# A nanobody against restriction endonuclease subunit S

A protein surface that mixes aromatic rings, prolines and charged side chains poses a chemical problem: where should a binder offer hydrocarbon, and where charge? Here that surface belongs to restriction endonuclease subunit S from Coriobacteriia, possibly a single domain of it, and the binder is a nanobody of 115 residues.

Target sequence: MSSYYEKIGDGDPFCIDDELPFELPDGWAWSRLGSLCEYLHRGKTPKYSDVRKYPVFAQKCNQPTHITLEKVKFADPTSISRYGDECYLRDDDIVVNSTGAGTLGRVGLFHETILGAWPCIVPDSHVTTIRCVNRLFAPYVYRLLKSPVGQWLISSKQTGSTNQKELPATEVARFLVPVPPIKEQRRISTQTEVTLRALGV

Starting nanobody: QVQLVESGGGLVQAGGSLRLSCAASGFTFSPISEAWYRQAPGKEREWVAAILTYGGLTKYADSVKGRFTISRDNAKNTVYLQMNSLKPEDTAVYYCYVLSIYEYWGQGTQVTVSA

This is the structural model for those sequences.
């Protein structure tokens, strides 16, 4: 498949071949990351509390090799109740550090088992949540973003000065990511519409 | 079944050279990228070099730039790491890494650089 098109709303499709970051092997196709997601948003920092009931997923929770909640801060109980259901982290959510000179671009794959007895967790304003429509893709997207290729792509899309670099959620949504084989290779990518088609092998 | 077989490690004096190889087989889908990582005793595994399977774009960790070269022989489905001007701090187990739908790791090959 040699040409890719993007459609924004009801507008005419337009070719995006000039944006493609590199050549893919046969059978792979490009897609916008946002088009694969049902939720892709930066978190919102709650009011903190000494009540150790509702942990907050902060930059420190993303370690280079794993997620840890050992040194978490906790949300005030009244602050956490103001979050919509979609803001709570769920199994197979991907969490990406959006700021931090030494930690920006770190990627974690969230599993609810890490919570132990804690009932829920929300990310703070320095962490972006990526939630795939097809959750079977989440482990793959995590591996891609964590890999040298993904880290190179993340590094190329950072904004701001050397000491205040940021990875906006809008740039994360626009990442062109390789998607495993779909026999029909034409894709139209939009801000509001994604169709993934799996044909037999 | 996917297999990655590393070779070419060994003992070498500082300033010397080694060439690591990683022969890959068994993929259902062509991989996107290959890389080398290394792990010194008591340290976390760290990335060394990466290559895109198609297009040949290469990237290197700052600690090895100018000394190491990653390359690929598409006919042999083999990835190489040419390591020149070796230093004692390059001593580690070196792992081949391949990204496809899944990630795959080799078993590692020991590189020891004596002073």
């Amino acid at each position: 498949m040699s040409s890719y098109y993007e459609k924004i709303g009801d507008g005419d499709p337009f070719c995006i071949d000039d944006e493609l970051p590199f050549e893919l092997p046969d059978g792979w196709a490009w897609s916008r990351l946002g088009s694969l997601c049902e939720y892709l948003h930066r978190g919102k920092t709650p009011k903190y509390s000494d009540v150790r009931k509702y942990p907050v997923f902060a930059q420190k929770c993303n370690q280079p090799t794993h997620i840890t909640l050992e040194k978490v801060k906790f949300a005030d109980p009244t602050s956490i109740s103001r979050y919509g259901d979609e803001c709570y982290l769920r199994d197979d959510d991907i969490v990406v550090n959006s700021t931090g000179a030494g930690t920006l671009g770190r990627v974690g794959l969230f599993h609810e088992t890490i919570l132990g007895a804690w009932p829920c967790i929300v990310p703070d304003s320095h962490v972006t949540t990526i939630r795939c429509v097809n959750r079977l893709f989440a482990p793959y997207v995590y591996r891609l973003l964590k890999s040298p290729v993904g880290q190179w792509l993340i590094s190329s899309k950072q904004t701001g000065s050397t000491n205040q670099k940021e990875l906006p959620a809008t740039e994360v949504a626009r990442f062109l990511v390789p998607v495993p084989p779909i026999k029909e290779q034409r894709r139209i990518s939009t801000q509001t519409e994604v169709t993934l088609r799996a044909l037999g092998v | 079944q996917v297999q990655l077989v590393e070779s070419g490690g060994g003992l070498v004096q500082a300033g010397g050279s080694l060439r690591l190889s990683c022969a890959a087989s068994g993929f259902t889908f062509s991989p996107i990228s290959e890389a080398w990582y290394r792990q010194a005793p008591g340290k976390e595994r760290e990335w060394v070099a990466a290559i895109l399977t198609y297009g040949g774009l290469t990237k290197y960790a700052d600690s090895v730039k100018g000394r190491f070269t990653i390359s690929r022989d598409n006919a042999k489905n083999t990835v190489y790491l040419q390591m020149n001007s070796l230093k004692p701090e390059d001593t580690a187990v070196y792992y081949c890494y391949v990204l496809s739908i899944y990630e795959y790791w080799g078993q590692g090959t020991q590189v020891t650089v004596s002073a």

Nothing here is measured: all structures and outcomes are computed predictions. Numbering runs sequentially along each chain, not by an antibody scheme. Each candidate makes one change to the running best, which at first is the starting nanobody.

## CDR1 and CDR2 at the target's Trp28 and Phe22

Binder Ile32, in CDR1, rests against target Trp28 and Pro178. Does the Ile32Thr candidate retain less affinity than the running best?

Prediction: Yes, it is expected to retain far less. No reliable binding arrangement emerges. Threonine keeps the branched shape but is smaller and more polar, probably a poor cover for two nonpolar rings.

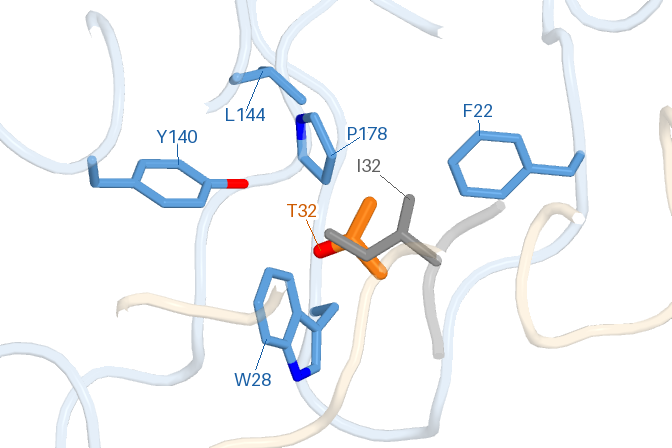
Ile32Thr near target Trp28 and Pro178, with the old side chain gray, the new one orange and target residues blue. Dashes in these pictures mark polar contacts in a single prediction; some don't hold up in repeat predictions, and the text doesn't count them.

Binder Leu52, in CDR2, lies against target Phe22. Would Leu52Lys disrupt binding?

Prediction: Yes, modelled binding is severely disrupted, and the nanobody's placement becomes uncertain. Shielding a charge from water is costly, and this hydrophobic contact seems to offer no compensation.

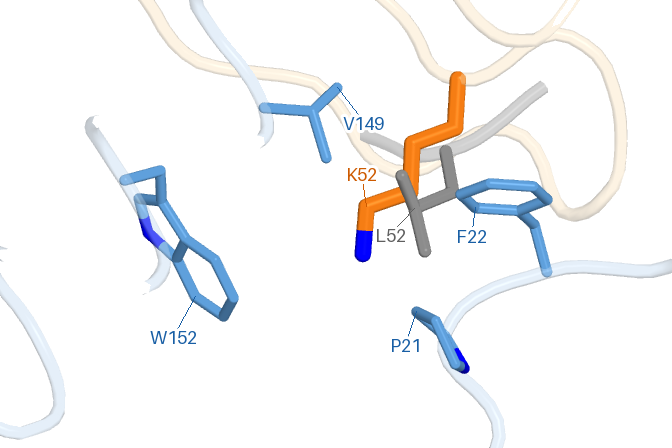
Leu52Lys with target Phe22, Val149 and Trp152.

## CDR3 and the target's helices

Binder Glu103 sits against target Arg143. What verdict would you give Glu103Trp?

Prediction: Unfavourable; computed binding falls sharply, with no dependable complex to inspect. Tryptophan can stack on arginine, but here the lost negative charge or the added bulk apparently matters more.

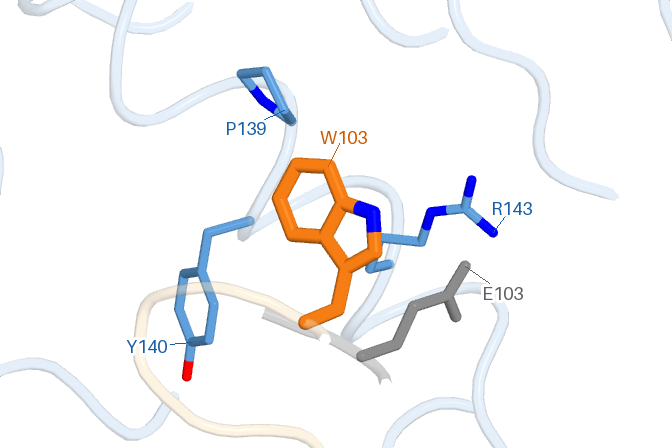
Glu103Trp with target Tyr140 and Arg143.

Binder Ser100 only grazes target Trp28 and Tyr140. Suppose the budget covers only candidates that improve binding. Does Ser100Lys qualify?

Prediction: It doesn't; expected binding drops steeply. The nanobody finds no convincing position, perhaps because a long, charged side chain is hard to fit where serine sits.

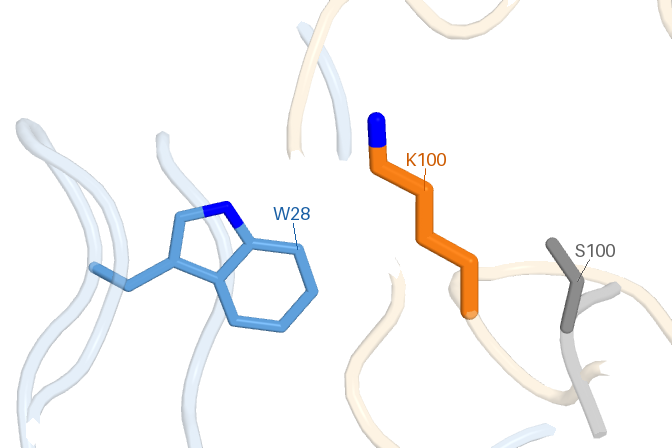
Ser100Lys beside target Trp28.

Binder Leu99 meets target Leu144. Good or bad for binding: Leu99Gly?

Prediction: Bad, by a wide computed margin, and how the chains meet is left unclear. Glycine removes the side chain that supplies the leucine-to-leucine contact and may also loosen CDR3.

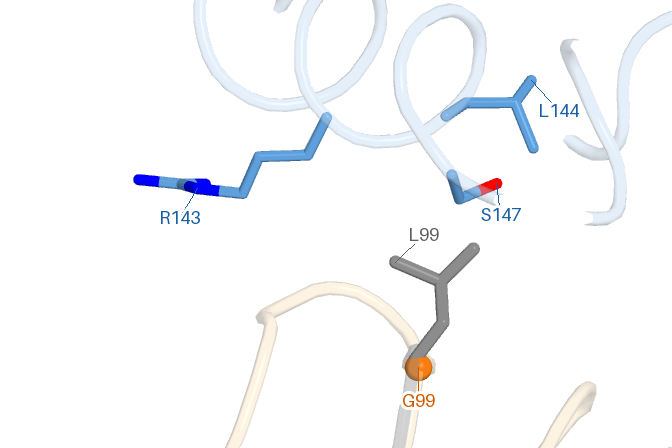
Leu99Gly near target Arg143 and Leu144, with the two designs superimposed.

Binder Ile101 touches target Trp28 and Pro180. Will the target be bound less tightly after Ile101Phe?

Prediction: No, more tightly in the model, and this candidate becomes the running best. The ring keeps target Pro180 and exchanges Trp28 for Phe137, Tyr140 and Ile188, suggesting that it fills a hydrophobic pocket beyond isoleucine's reach. Binder Phe29 also picks up target Pro180 and binder Ile32 picks up target Tyr140, although binder Ser30 loses its backbone hydrogen bond to target Trp28.

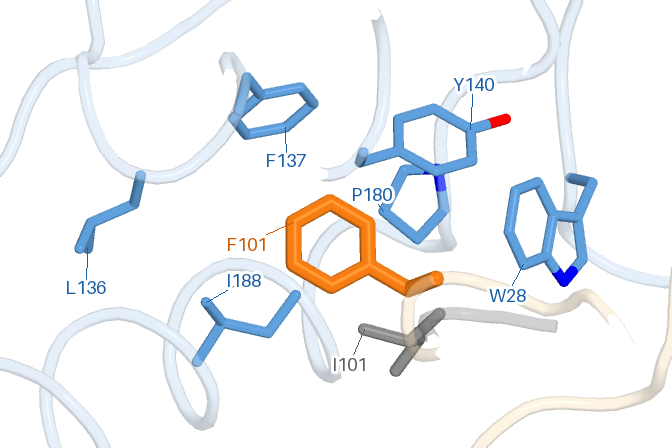
Ile101Phe among target Phe137, Tyr140, Pro180 and Ile188.

Binder Phe101 now nestles among target Phe137, Tyr140, Pro180 and Ile188. Does the Phe101Glu candidate retain less affinity than the running best?

Prediction: Yes, far less is expected, and no trustworthy arrangement remains. A carboxylate is probably too costly to bury among these largely nonpolar side chains. Phe101 stays.

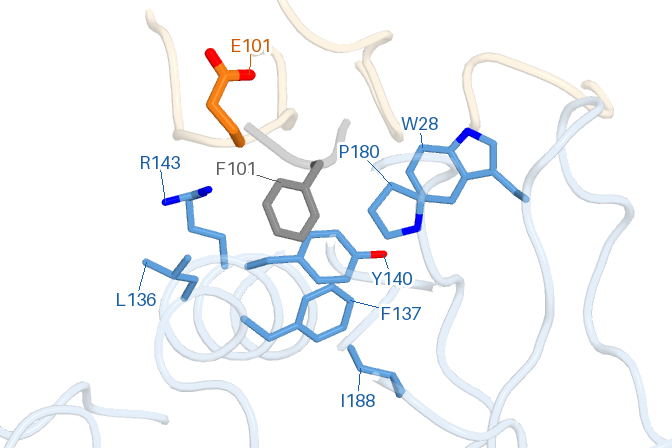
Phe101Glu with target Phe137, Tyr140, Pro180 and Ile188.

## CDR1 and CDR2 across the target's face

Binder Ser30, in CDR1, lies against target Pro25. Would Ser30Thr disrupt binding?

Prediction: Yes, modelled binding weakens. Threonine keeps target Pro25 and restores the backbone hydrogen bond to Trp28, but binder Phe29 lets go of target Pro180 and binder Ile32 of target Phe22. The extra methyl may nudge the loop, costing more in packing than the hydrogen bond repays.

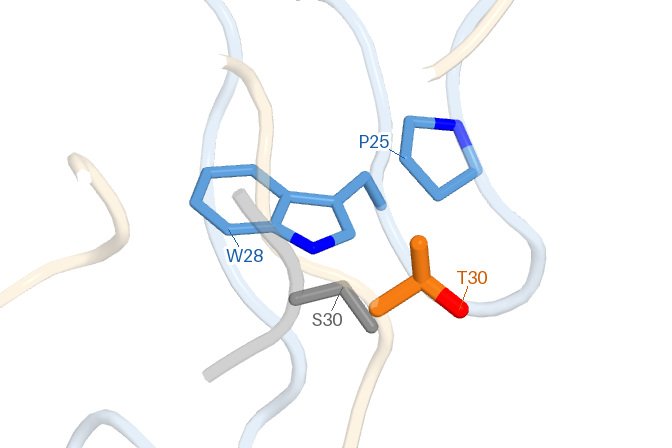
Ser30Thr beside target Pro25 and Trp28.

In the running best, binder Ile32 reaches target Phe22, Trp28, Tyr140 and Pro178. What verdict would you give Ile32Val?

Prediction: Unfavourable; computed binding goes down greatly. Valine holds only target Trp28, and binder Phe29 loses that same ring, although binder Leu99 gains target Arg143. Since valine is nonpolar too, isoleucine's length appears to matter as well as its hydrophobicity.

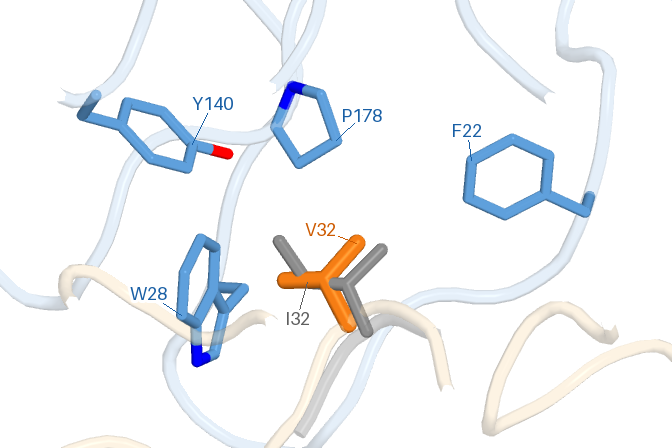
Ile32Val with target Phe22, Trp28, Tyr140 and Pro178.

Binder Tyr54, in CDR2, contacts target Glu23 and Pro25. If only improvements earn a place in the budget, does Tyr54Lys qualify?

Prediction: It qualifies; expected binding goes up, and the change is carried forward. Lysine keeps both contacts and adds target Leu24. Binder Ser30 regains its backbone hydrogen bond to target Trp28, and binder Glu44, in the framework, meets target Thr65. A flexible, positive side chain plausibly suits a target loop bearing the acids Glu23 and Asp26.

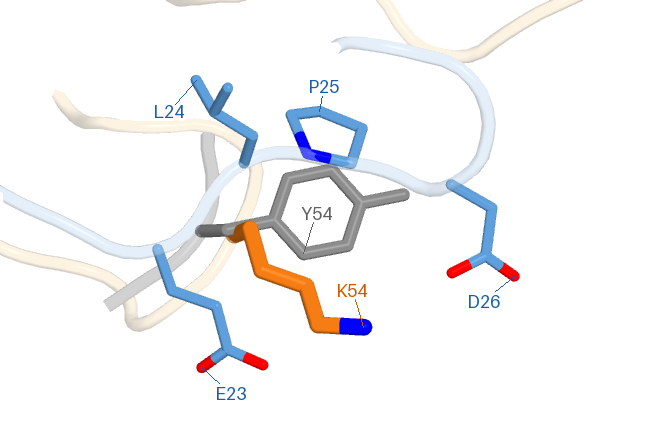
Tyr54Lys along target Glu23, Leu24, Pro25 and Asp26.

Binder Ser33, in CDR1, just brushes target Val149. Good or bad for binding: Ser33Lys?

Prediction: Bad; modelled binding is much weaker, and the nanobody's position is unresolved. There may be too little room for lysine, and valine offers nothing to pair with its charge.

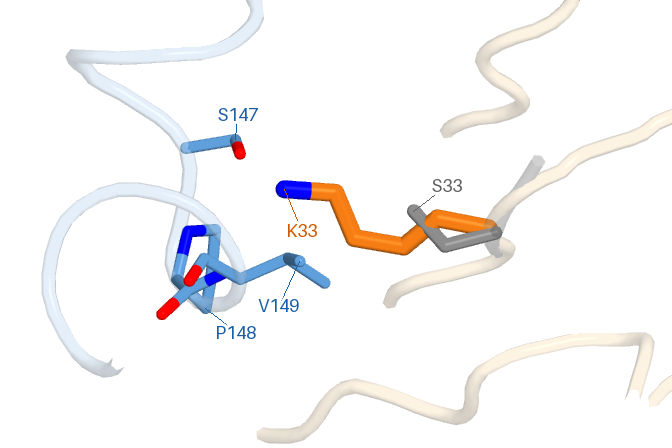
Ser33Lys near target Pro148 and Val149, with the two designs superimposed.

Binder Leu52 still rests on target Phe22. Will the target be bound less tightly after Leu52Ile?

Prediction: No, about equally tightly in the model, so Leu52 stays. Isoleucine keeps target Phe22, and binder Lys54 forms a salt bridge with target Asp26 without evident benefit. Set beside the lysine result, this suggests that position 52 needs a nonpolar side chain but tolerates different branching.

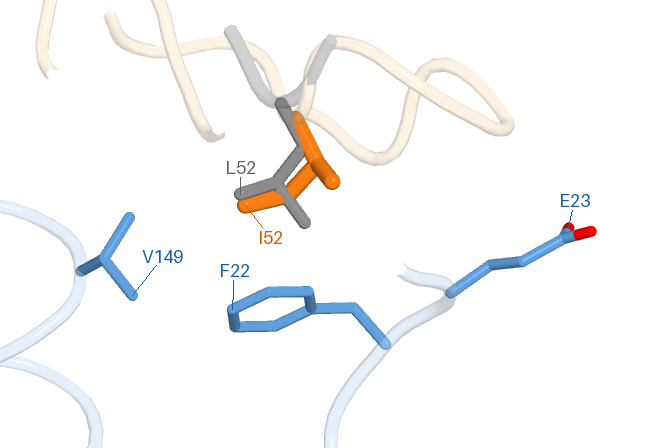
Leu52Ile with target Phe22, Glu23 and Val149.

## Contacts with the target's loops and helices

Binder Ser100, in CDR3, makes only glancing contact with target Trp28 and Tyr140. Does the Ser100Phe candidate retain less affinity than the running best?

Prediction: Yes, it is expected to retain less. The ring meets target Trp28, Pro181 and Glu184. Binder Phe29 adds target Gly27 and binder Leu99 adds target Tyr140 and Arg143, while binder Lys54 loses target Leu24. These mostly added contacts do not explain the decline, but with lysine also losing, a small residue seems to suit this position.

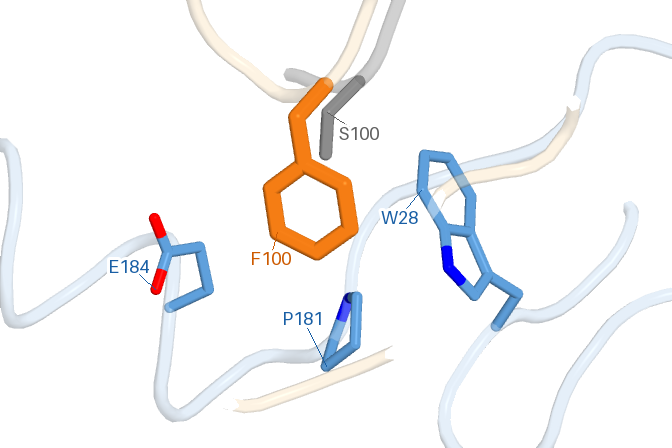
Ser100Phe with target Trp28, Pro181 and Glu184.

Binder Thr53, in CDR2, skims target Pro25. Would Thr53Val disrupt binding?

Prediction: No, computed binding looks essentially undisturbed, and the running best keeps Thr53. Valine has no lasting contact with the target, so exchanging a hydroxyl for a methyl here probably matters little.

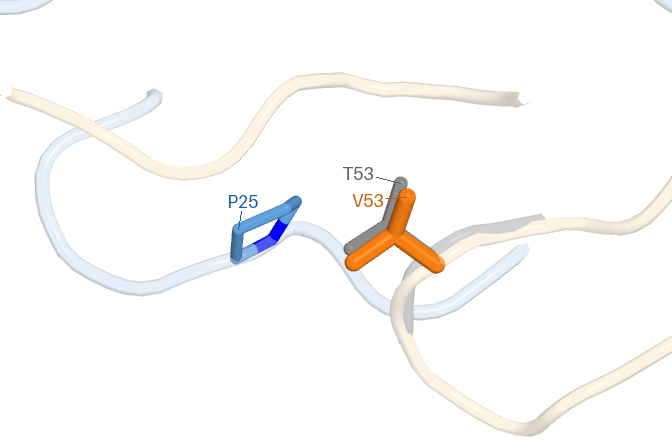
Thr53Val near target Pro25.

Binder Ile32 now lies against target Trp28 and Pro178. What verdict would you give Ile32Ser?

Prediction: Unfavourable; expected binding falls a long way. Serine retains only target Trp28, and binder Glu44 parts from target Thr65, though binder Leu99 gains target Arg143. Threonine, valine and serine are all smaller than isoleucine, which points to lost nonpolar bulk as the shared cause.

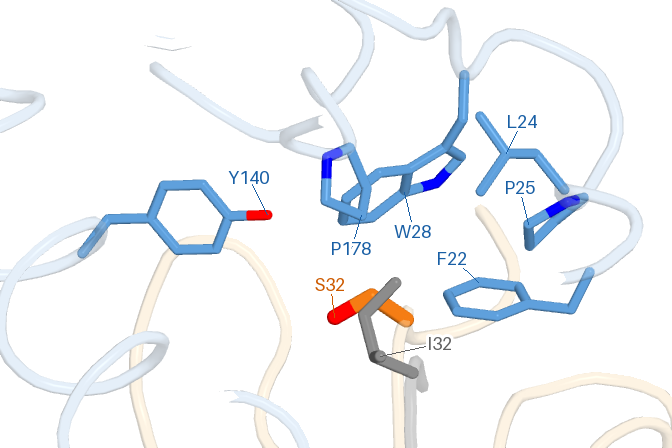
Ile32Ser with target Phe22, Trp28 and Pro178.

Binder Lys59, in CDR2, leans on target Trp152. With a budget for stronger binders only, does Lys59Phe qualify?

Prediction: It qualifies; modelled binding rises, giving a new running best. Phenylalanine keeps target Trp152 and adds Pro148 and Val149, so a ring seems to cover this hydrophobic patch better than a charged chain does. In CDR3, binder Leu99 gains target Arg143, and binder Tyr102 contacts and hydrogen-bonds to target Glu184, which may also help.

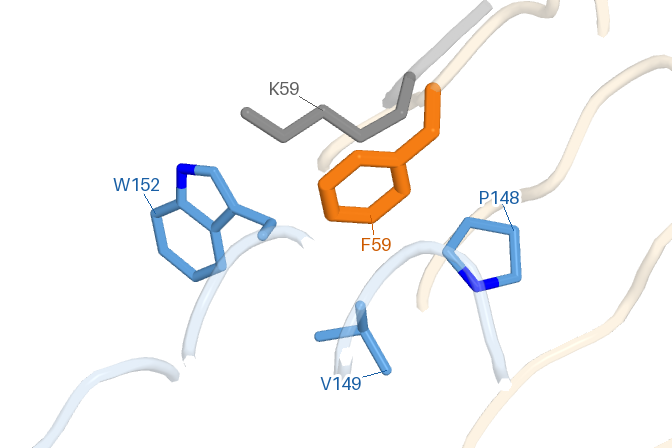
Lys59Phe with target Pro148, Val149 and Trp152.

Binder Pro31, in CDR1, has only a faint contact with target Pro25. Good or bad for binding: Pro31Lys?

Prediction: Bad; computed binding is far weaker. Lysine reaches target Glu23 and forms a salt bridge with it, but the nanobody sits differently on the target. Proline's rigidity may hold CDR1 in shape, a role that a new ion pair would not replace.

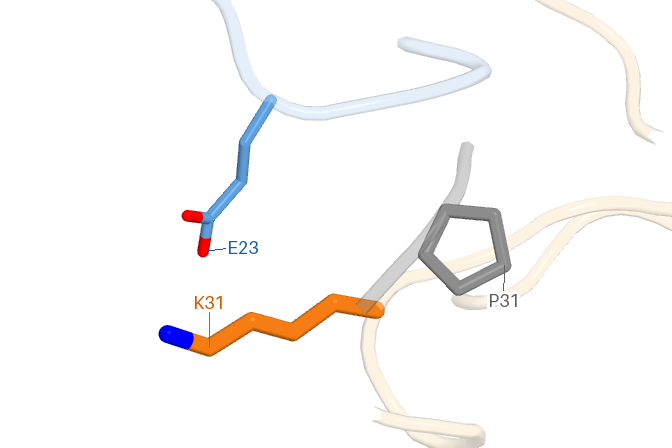
Pro31Lys beside target Glu23, with the two designs superimposed.

Binder Leu99, in CDR3, now touches target Arg143 and Leu144. Will the target be bound less tightly after Leu99Asn?

Prediction: Yes, much less tightly in the model. Asparagine only brushes target Arg143. Binder Ser100 and Phe101 gain backbone hydrogen bonds to that arginine, but binder Ala50 leaves target Pro148, and target Glu184 loses both its contact with binder Phe29 and its hydrogen bond to binder Tyr102. As with glycine, the likely cause is the missing hydrophobic side chain against target Leu144.

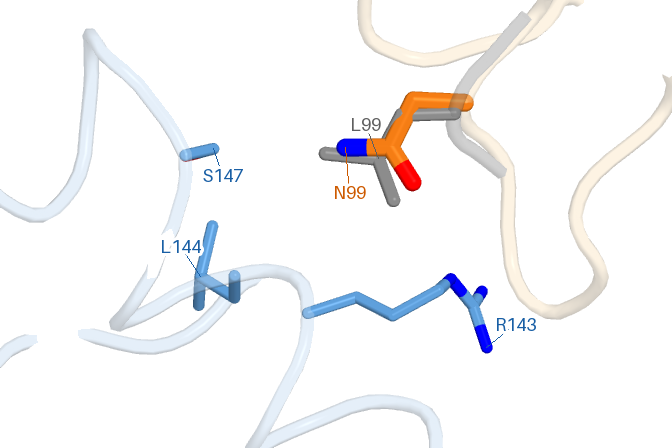
Leu99Asn with target Arg143, Leu144 and Ser147.

## The whole interface

The overall best design carries Tyr54Lys, Lys59Phe and Ile101Phe. It is predicted to bind far better than the start, and its interface is modelled with confidence.

Final nanobody: QVQLVESGGGLVQAGGSLRLSCAASGFTFSPISEAWYRQAPGKEREWVAAILTKGGLTFYADSVKGRFTISRDNAKNTVYLQMNSLKPEDTAVYYCYVLSFYEYWGQGTQVTVSA

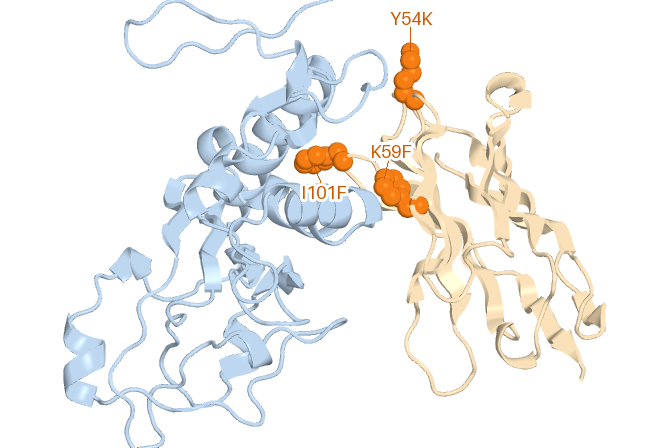
The final complex, with the target pale blue, the binder pale orange and the side chains changed by Tyr54Lys, Lys59Phe and Ile101Phe as orange spheres.

The predictions favour a hydrophobic core matched closely in size. Binder position 101 suits an aromatic ring among target Phe137, Tyr140, Pro180 and Ile188, and position 59 suits another over target Pro148, Val149 and Trp152. Binder Ile32 needs its full length against target Phe22, Trp28 and Pro178. Binder position 99 prefers leucine against target Leu144, while position 52 accepts leucine or isoleucine on target Phe22. Binder Phe29, Trp47, Ala50 and Leu57 add nonpolar contacts, though no candidate tests them.

Charge is favoured where the target offers its opposite: in the final model, binder Lys54 forms a salt bridge with target Glu23, and binder Glu103 with target Arg143. The predictions also favour keeping the binder's Pro31 and its serines at 30, 33 and 100, whereas position 53 tolerates threonine or valine. They argue against putting charge into the hydrophobic contacts, shrinking binder residues 32 or 99, enlarging those serines, and accepting a new hydrogen bond or salt bridge at the expense of the surrounding fit.